Target, the cyanophage baseplate Pam3 plug gp18 domain-containing protein from Lactobacillaceae (possibly one domain of it): MAIRSKFELDYDAPFVFETTFGNDDVYIGINYNEIGDFYTIDLYDAEFQPIIMGEKLVYGKRVWRRSVDPRVPAVDLIPMDESGKESTVAKANFGITVFLYIDTLVDETV

Starting design, an 87-residue minibinder: GERRIIFTNKKMDKPQVFDSAENFVNQVLNYPVDDDDEADEYYDILLDAVDAEMSAEELIALIAELVGDKSAEEDNEVEGIRIEIIQ

A model of the two together, with the target as the first chain:
């Protein structure tokens, strides 16, 4: 059974928030691209140094799914909605019906 | 050592500097491409190209081939792309 937790945030981009993935404190930046009507996500370490920057948030797809950087946390961070009626992450729905969820069912120590 | 990629286009106020191939590729793929499988495929292609140390001219041509056809007139991020690679 999957366990999902929604990040309770003010989803008014641009913003930065701090969180913990496993044992790692990180900063996460969210930005909005008005030309394409999409959001991007930045990952910083605990000293606010960039790890991976500017990945597009894609509805229902795990963030950083493509990354080869070992510093990127092995987490299931997914933009999605509870209703299953959405199909995009865009200004019309982000922070309204579509939120950032973390799925903690899988536990990785490496 | 460490390789740096300077990237700019007509819509940017100033060049952006990348010391990570993945961060550069993410910036390139921030065009409005709706097809997730294509974006993921482009990611691998571009990342391989940067890791293979393609020249700036080759990278510009590759980016234009992958992204330019999909939004050339409505996406000015392709127009005026300048890349400089510093080693």
């Amino acid at each position: 059974m999957a366990i999902r937790s929604k990040f309770e945030l003010d989803y008014d981009a641009p913003f930065v928030f701090e969180t913990t993935f496993g044992n790692d404190d990180v900063y996460i930046g969210i930005n909005y691209n008005e030309i394409g009507d999409f959001y991007t996500i930045d990952l910083y370490d605990a000293e606010f140094q960039p790890i991976i920057m500017g990945e597009k948030l894609v509805y229902g797809k795990r963030v950083w799914r493509r990354s080869v950087d070992p510093r990127v946390p092995a987490v299931d961070l997914i933009p999605m909605d509870e209703s299953g009626k959405e199909s995009t992450v865009a200004k019309a729905n982000f922070g309204i019906t579509v939120f950032l969820y973390i799925d903690t069912l899988v536990d990785e120590t490496v | 050592g460490e390789r740096r990629i300077i990237f700019t286009n007509k819509k940017m106020d100033k060049p952006q500097v990348f010391d990570s191939a993945e961060n550069f590729v993410n910036q390139v793929l921030n065009y409005p491409v709706d097809d997730d499988d294509e974006a993921d495929e482009y990611y691998d292609i571009l990342l391989d190209a940067v890791d293979a140390e393609m020249s700036a001219e080759e990278l510009i041509a590759l980016i234009a081939e992958l992204v330019g056809d999909k939004s050339a007139e409505e996406d000015n991020e392709v127009e005026g792309i300048r890349i400089e690679i510093i080693q």

The site covered target strand residues, notably Phe38 and Ile51 to Lys56, and loop residues including Ile35, Val58, Lys61 and Arg65 to Asp69. The binder's first helix lay along target Ile52 to Glu55, and its second faced target Arg65 and Arg66. All structures and binding changes here came from a computational model, not from measurement. Each round began from the best design so far, called the parent.

Round 1 changed binder Asn23 to His and Asn26 to Thr in the first helix, and Asp36 to Glu and Leu47 to Ile in the second. Both asparagines had hydrogen-bonded to the backbone of target Met53, while Asp36 rested against target Val58 and Leu47 grazed target Val68. For the complex, this was predicted to be a strongly affinity-reducing change. No reliable pose emerged. Disturbed backbone hydrogen bonds were a plausible cause, but the four substitutions could not be separated.

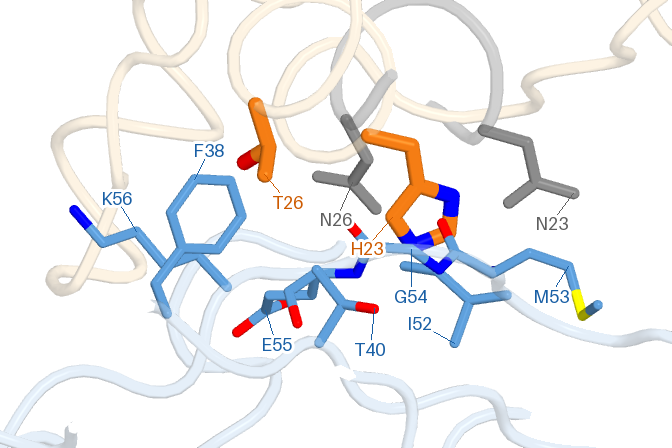
Binder Asn23 to His and Asn26 to Thr, overlaid on the parent's pose near target Phe38 and Ile52 to Lys56, with old side chains gray, new ones orange and target residues blue. Each close-up shows one of several predicted models, with close polar atoms joined by dashes; the description keeps to bonds found in a majority of the models.

Round 2 changed binder Glu22 to Met and Tyr43 to Met. Glu22, in the first helix, had lain against target Ile52 and hydrogen-bonded to target Ser67 and the Val68 backbone. Tyr43, in the second, had leaned on target Arg66. The model flagged the pair as probably far looser than the parent and could not place the variant with confidence. Methionine offers neither a carboxylate to accept hydrogen bonds nor a ring to support an arginine, and either loss may have mattered.

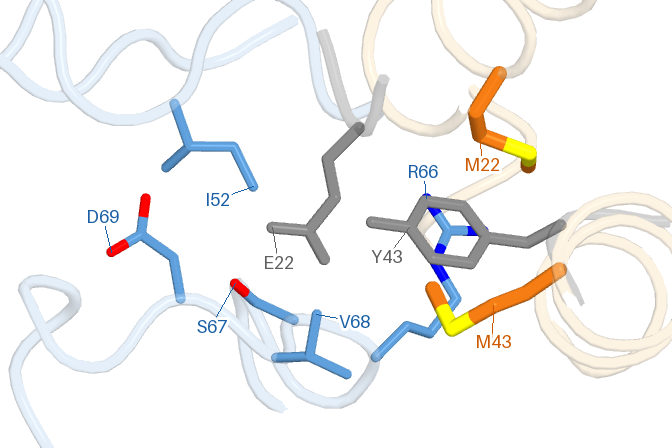
Binder Glu22 to Met and Tyr43 to Met, overlaid on the parent's pose near target Ile52 and Arg66 to Asp69.

Round 3 changed binder Asn23 to Ser and Leu29 to Asn, both in the first helix. Asn23 had contacted target Ile52 and Met53, and Leu29 had just reached target Arg66. With these introduced, predicted affinity fell sharply. The binding mode was uncertain, leaving no contacts to interpret. A polar residue in place of leucine may have unsettled the helix's packing.

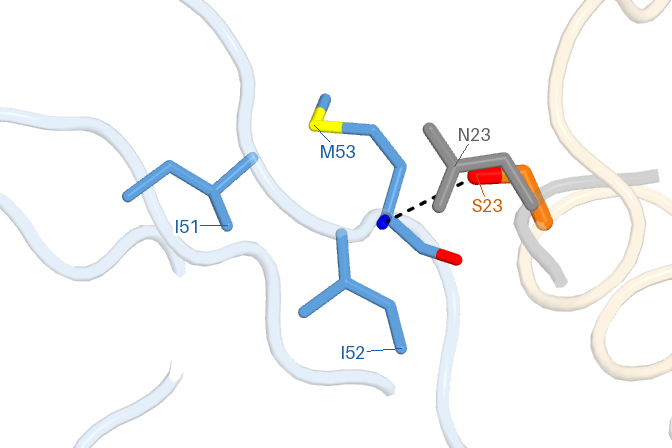
Binder Asn23 to Ser, with target Ile51, Ile52 and Met53.

Round 4 changed binder Lys11 to Leu, Ala39 to Glu and Glu77 to Gln. Loop residue Lys11 had rested on target Ile35, which Glu77 only brushed, and Ala39 in the second helix had grazed target Arg66. The computed verdict for binding was essentially no change, and the parent stayed. Leu11 kept the contact with target Ile35, Glu39 formed a salt bridge with target Arg66, and binder Tyr31 met target Phe38, but binder Asp36 left target Val58. The gains and the loss may have cancelled.

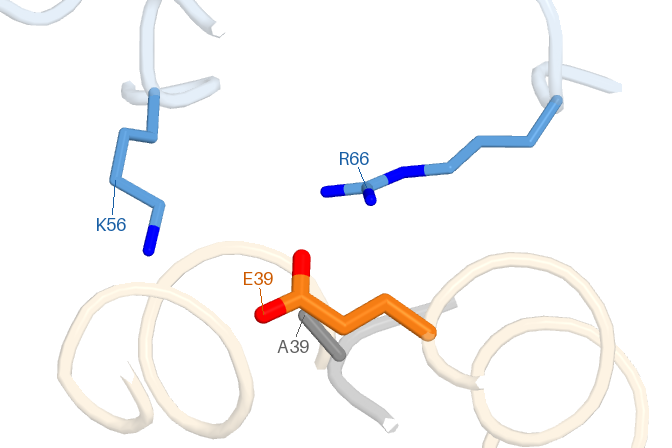
Binder Ala39 to Glu, with target Lys56 and Arg66.

Round 5 changed binder Leu29 to Gln, Pro32 to Leu and Tyr43 to Thr. Pro32 had sat against target Gly36, while Tyr43 and, faintly, Leu29 had touched target Arg66. After these substitutions, modelled affinity was much lower, with no dependable pose. Like earlier variants, this one made position 29 polar and removed the ring at 43, so both were suspects.

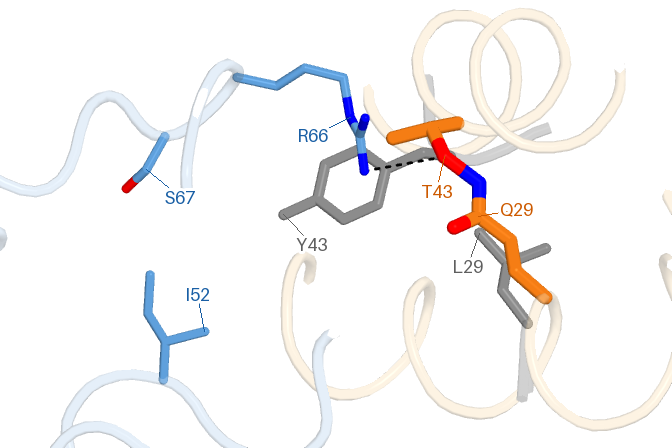
Binder Tyr43 to Thr and Leu29 to Gln, with target Ile52, Arg66 and Ser67.

Round 6 changed binder Asn23 to Ser and Asp51 to Asn. Asn23 had touched target Ile52 and Met53, whereas Asp51 in the second helix had no lasting contact. Carrying both, the binder was predicted to bind better than the parent, and replaced it. Ser23 still touched target Met53 and hydrogen-bonded to its backbone, though it no longer reached Ile52, and binder Lys11 left target Ile35. Serine was evidently acceptable here, which pointed to Leu29 to Asn as the likelier problem in round 3. The contacts did not explain the gain.

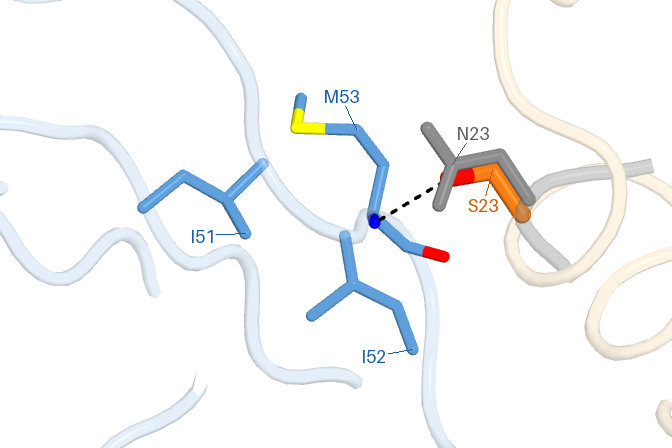
Binder Asn23 to Ser beside target Ile51, Ile52 and Met53.

Round 7 changed binder Pro32 to Thr in the first helix, Leu46 to Ile in the second and Asp75 to Thr in a loop. None had consistently touched the target in this parent. The combination was computed to be affinity-enhancing and was carried forward. The new residues made no stable contacts either, but binder Lys11 regained target Ile35, and binder Glu22 added a hydrogen bond to the backbone of target Asp69. An indirect adjustment of the fit seemed plausible.

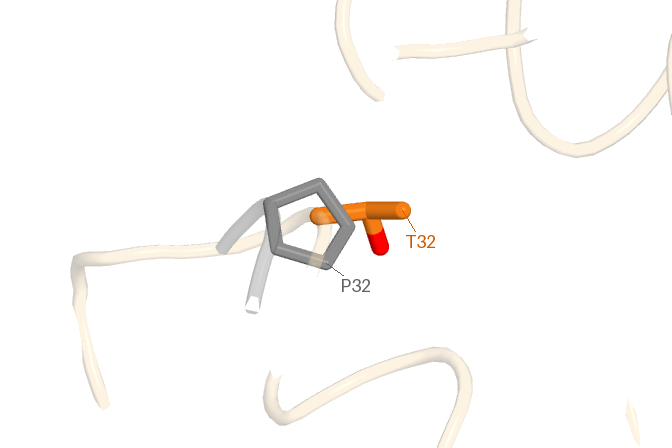
Binder Pro32 to Thr, with no target residue near enough to draw.

Round 8 changed binder Ser20 to Asn, in the loop before the first helix, where serine had only brushed target Ile51. The model flagged it as probably tighter than the parent, and it was kept. Asn20 hydrogen-bonded to the backbone of target Ile51. The longer amide likely spanned a gap that serine could not, extending the row of bonds along the target strand. Made alone, this substitution could be credited with the gain.

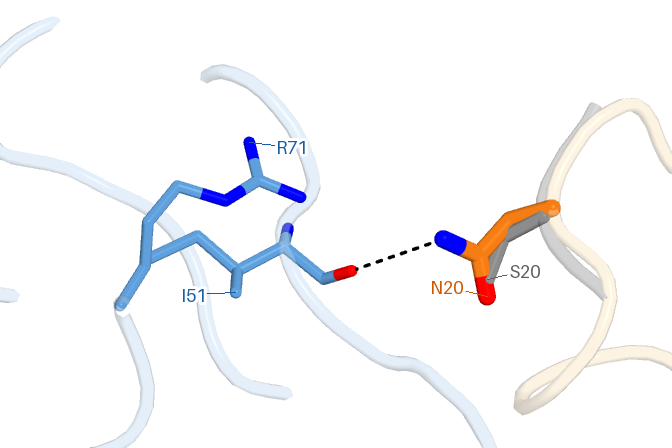
Binder Ser20 to Asn, with target Ile51 and Arg71.

Round 9 changed binder Thr8 to Arg in the first strand, Asp44 to Pro in the second helix, and Glu53 to Gly and Asn76 to Gly in loops. Only Asp44 had reached the target, lightly, at Arg66. With these introduced, predicted affinity rose, and the variant became the parent. None of the new residues held a target contact, so the interface offered no direct explanation.

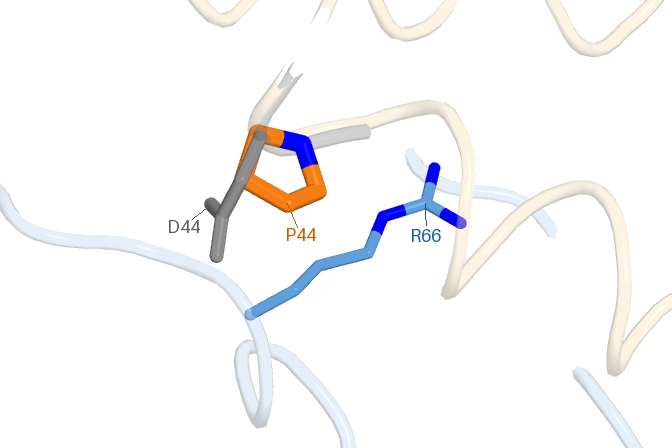
Binder Asp44 to Pro, with target Arg66.

Round 10 changed binder Asp19 to Thr, Asp36 to Ser, Ser71 to Lys and Glu79 to Lys. In this parent, Asp36 had formed a salt bridge with target Lys56 and rested on Val58. The other three lay in loops without stable contacts. The computed verdict was improvement, and all four were kept. Ser36 stayed against target Val58 and traded the salt bridge for a hydrogen bond to target Lys61. A small hydroxyl may have suited that spot, though its contribution was not isolated.

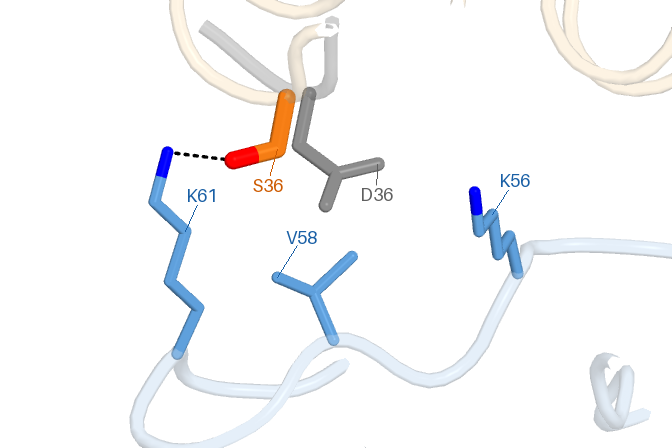
Binder Asp36 to Ser, with target Lys56, Val58 and Lys61.

Round 11 changed binder Asn26 to Tyr and Tyr43 to His. Asn26 had lain over target Gly54 and Glu55, hydrogen-bonding to the target's Met53 backbone and Arg66. Tyr43 had supported the same arginine. After these substitutions, expected affinity was lower, and the parent stayed. Tyr26 touched target Ile52, Gly54 and Glu55 and bonded to Glu55, but lost both original hydrogen bonds. His43 touched and bonded to target Arg66, while binder Glu22 drew away from target Asp69. The new bonds apparently could not replace the asparagine's link between strand and loop.

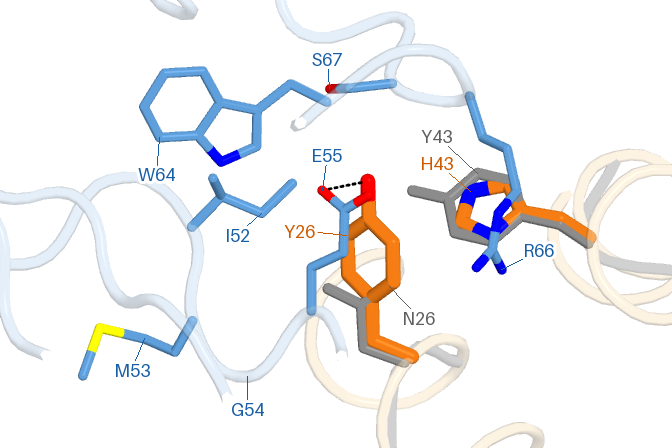
Binder Asn26 to Tyr and Tyr43 to His, with target Ile52 to Glu55 and Arg66.

Round 12 changed binder Asn20 to Gly, Tyr31 to Gln and Asp40 to Glu. Asn20 had bonded to the target Ile51 backbone, and Tyr31, in the first helix, to target Asn33. Asp40, in the second, had formed salt bridges with target Lys61, Arg65 and Arg66. Carrying these, the binder was predicted to bind far worse than the parent. Gly20 and Gln31 held no contacts, Glu40 paired only with target Arg66, and binder Ser36 lost its bond to target Lys61. Glutamate's extra length may have misplaced the charge, although the lost hydrogen bonds could also have contributed.

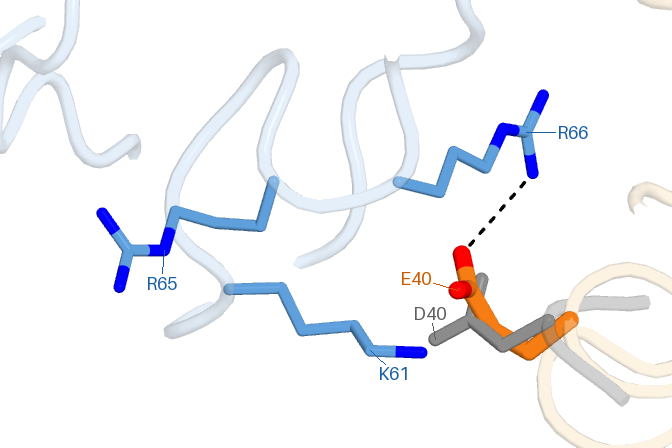
Binder Asp40 to Glu, with target Lys61, Arg65 and Arg66.

Round 13 changed binder Asn26 to Tyr, Asp37 to Glu and Tyr43 to Asn. Asn26 had linked target Met53 and Arg66, Asp37 in the second helix had paired with target Lys61, and Tyr43 had leaned on target Arg66. In the modelled complex, this was a strongly affinity-reducing change. Tyr26 behaved as in round 11, Glu37 kept its salt bridge, and binder Asn43 and Pro44 touched target Arg66. However, binder Asp40 lost its bridge to that arginine, and binder Glu22 its bond to the target Asp69 backbone. The arginine may have shifted once its neighbours changed.

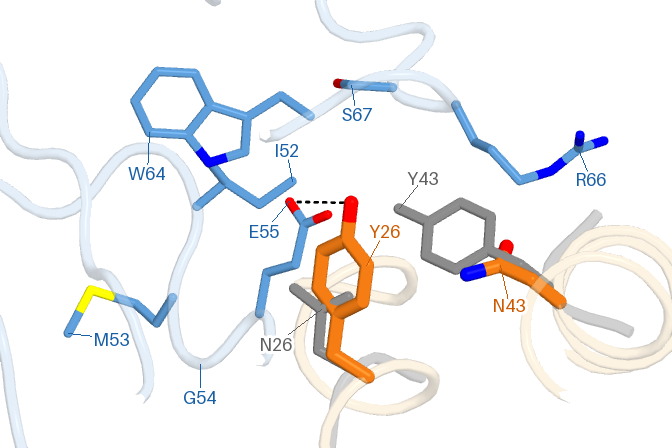
Binder Asn26 to Tyr and Tyr43 to Asn, with target Ile52 to Glu55 and Arg66.

Round 14 changed binder Tyr31 to Trp, where tyrosine had hydrogen-bonded to target Asn33. The model flagged it as probably indistinguishable from the parent, which stayed. Trp31 gave up that bond and settled against target Ile35, suggesting an even trade of polar for hydrophobic contact.

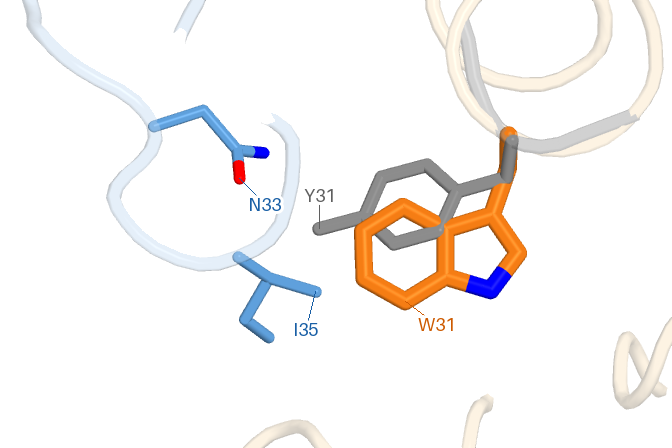
Binder Tyr31 to Trp, with target Asn33 and Ile35.

Round 15 changed binder Asn26 to Gln. The asparagine had covered target Gly54 and Glu55 and bonded to the target's Met53 backbone and Arg66. With glutamine introduced, predicted affinity fell. Gln26 bonded to target Glu55 and Arg66 but lost Met53 and Gly54, while binder Asp40 gained packing against target Arg65. One extra methylene probably carried the amide past the backbone, a bond that tyrosine had also failed to make.

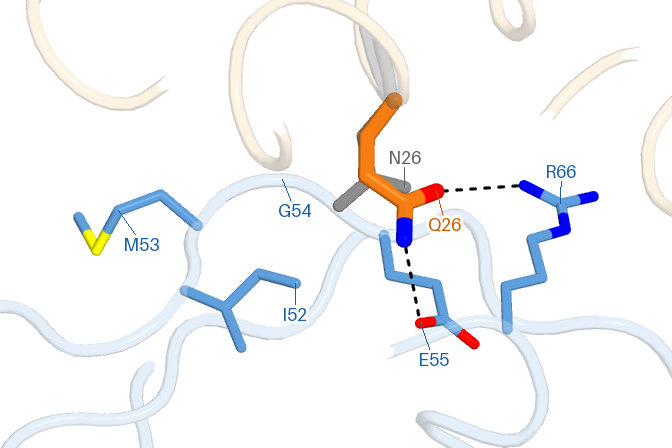
Binder Asn26 to Gln, with target Ile52 to Glu55 and Arg66.

Round 16 changed binder Ala39 to Ile and Asp40 to Ser. Ala39 had skimmed target Arg66, and Asp40 had paired with target Lys61, Arg65 and Arg66. The computed verdict was severe impairment, and no trustworthy pose was found. Removing the charge facing this basic cluster was the likely cause, though crowding by isoleucine could not be excluded.

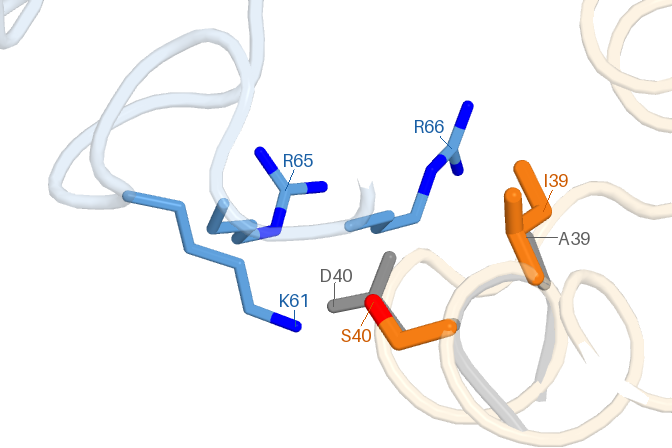
Binder Asp40 to Ser and Ala39 to Ile, overlaid on the parent's pose near target Lys61, Arg65 and Arg66.

Round 17 changed binder Met12 to Ile, Lys14 to Glu and Ile81 to Val in loops, and Ile63 to Thr in the third helix. None had held a target contact. Carrying these, the binder was expected to bind like the parent, which stayed. The replacements did not engage the target either, which probably explained the lack of effect.

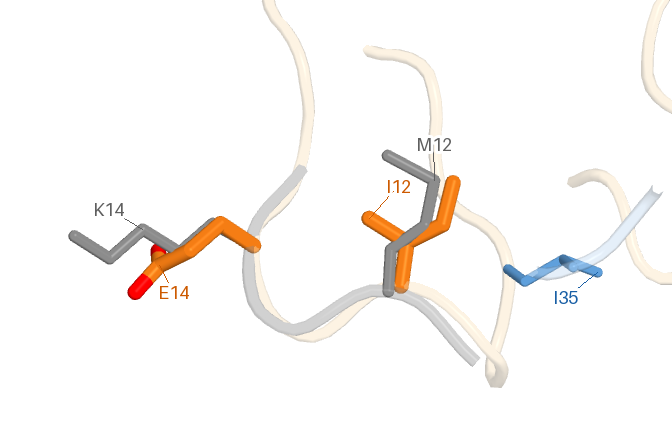
Binder Met12 to Ile and Lys14 to Glu, with target Ile35.

The best design came from round 10 and carried all the substitutions of rounds 6 to 10. It was predicted to bind far better than the start, with a confidently modelled interface.

Final design: GERRIIFRNKKMDKPQVFTNAESFVNQVLNYTVDDSDEADEYYPIILDAVNAGMSAEELIALIAELVGDKKAEETGEVKGIRIEIIQ

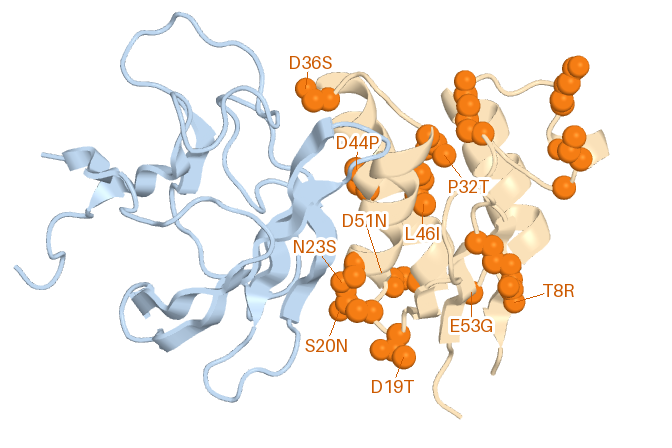
The whole final complex, with the target pale blue, the binder pale orange and side chains that differ from the start as orange spheres.

The predictions favored compact polar side chains that hydrogen-bonded to the target's strand backbone: binder Asn20 to target Ile51, binder Ser23 and Asn26 to target Met53, and binder Asn30 to target Gly54. Reach mattered, since asparagine beat both serine at 20 and glutamine at 26. At the target's basic loop, they favored a short acid, binder Asp40, against target Lys61, Arg65 and Arg66. Around it, binder Ser36 and Asp37 engaged the lysine, and the ring of binder Tyr43 supported target Arg66. Binder Glu22 supplied hydrogen bonds to target Ser67 through Asp69, and binder position 31 accepted either tyrosine or tryptophan.

The predictions argued most directly against lengthening binder Asn26. They also disfavored variants that lengthened or neutralized binder Asp40, replaced Glu22 or Tyr43, or made Leu29 polar, although each of those warnings rested on substitutions made in combination.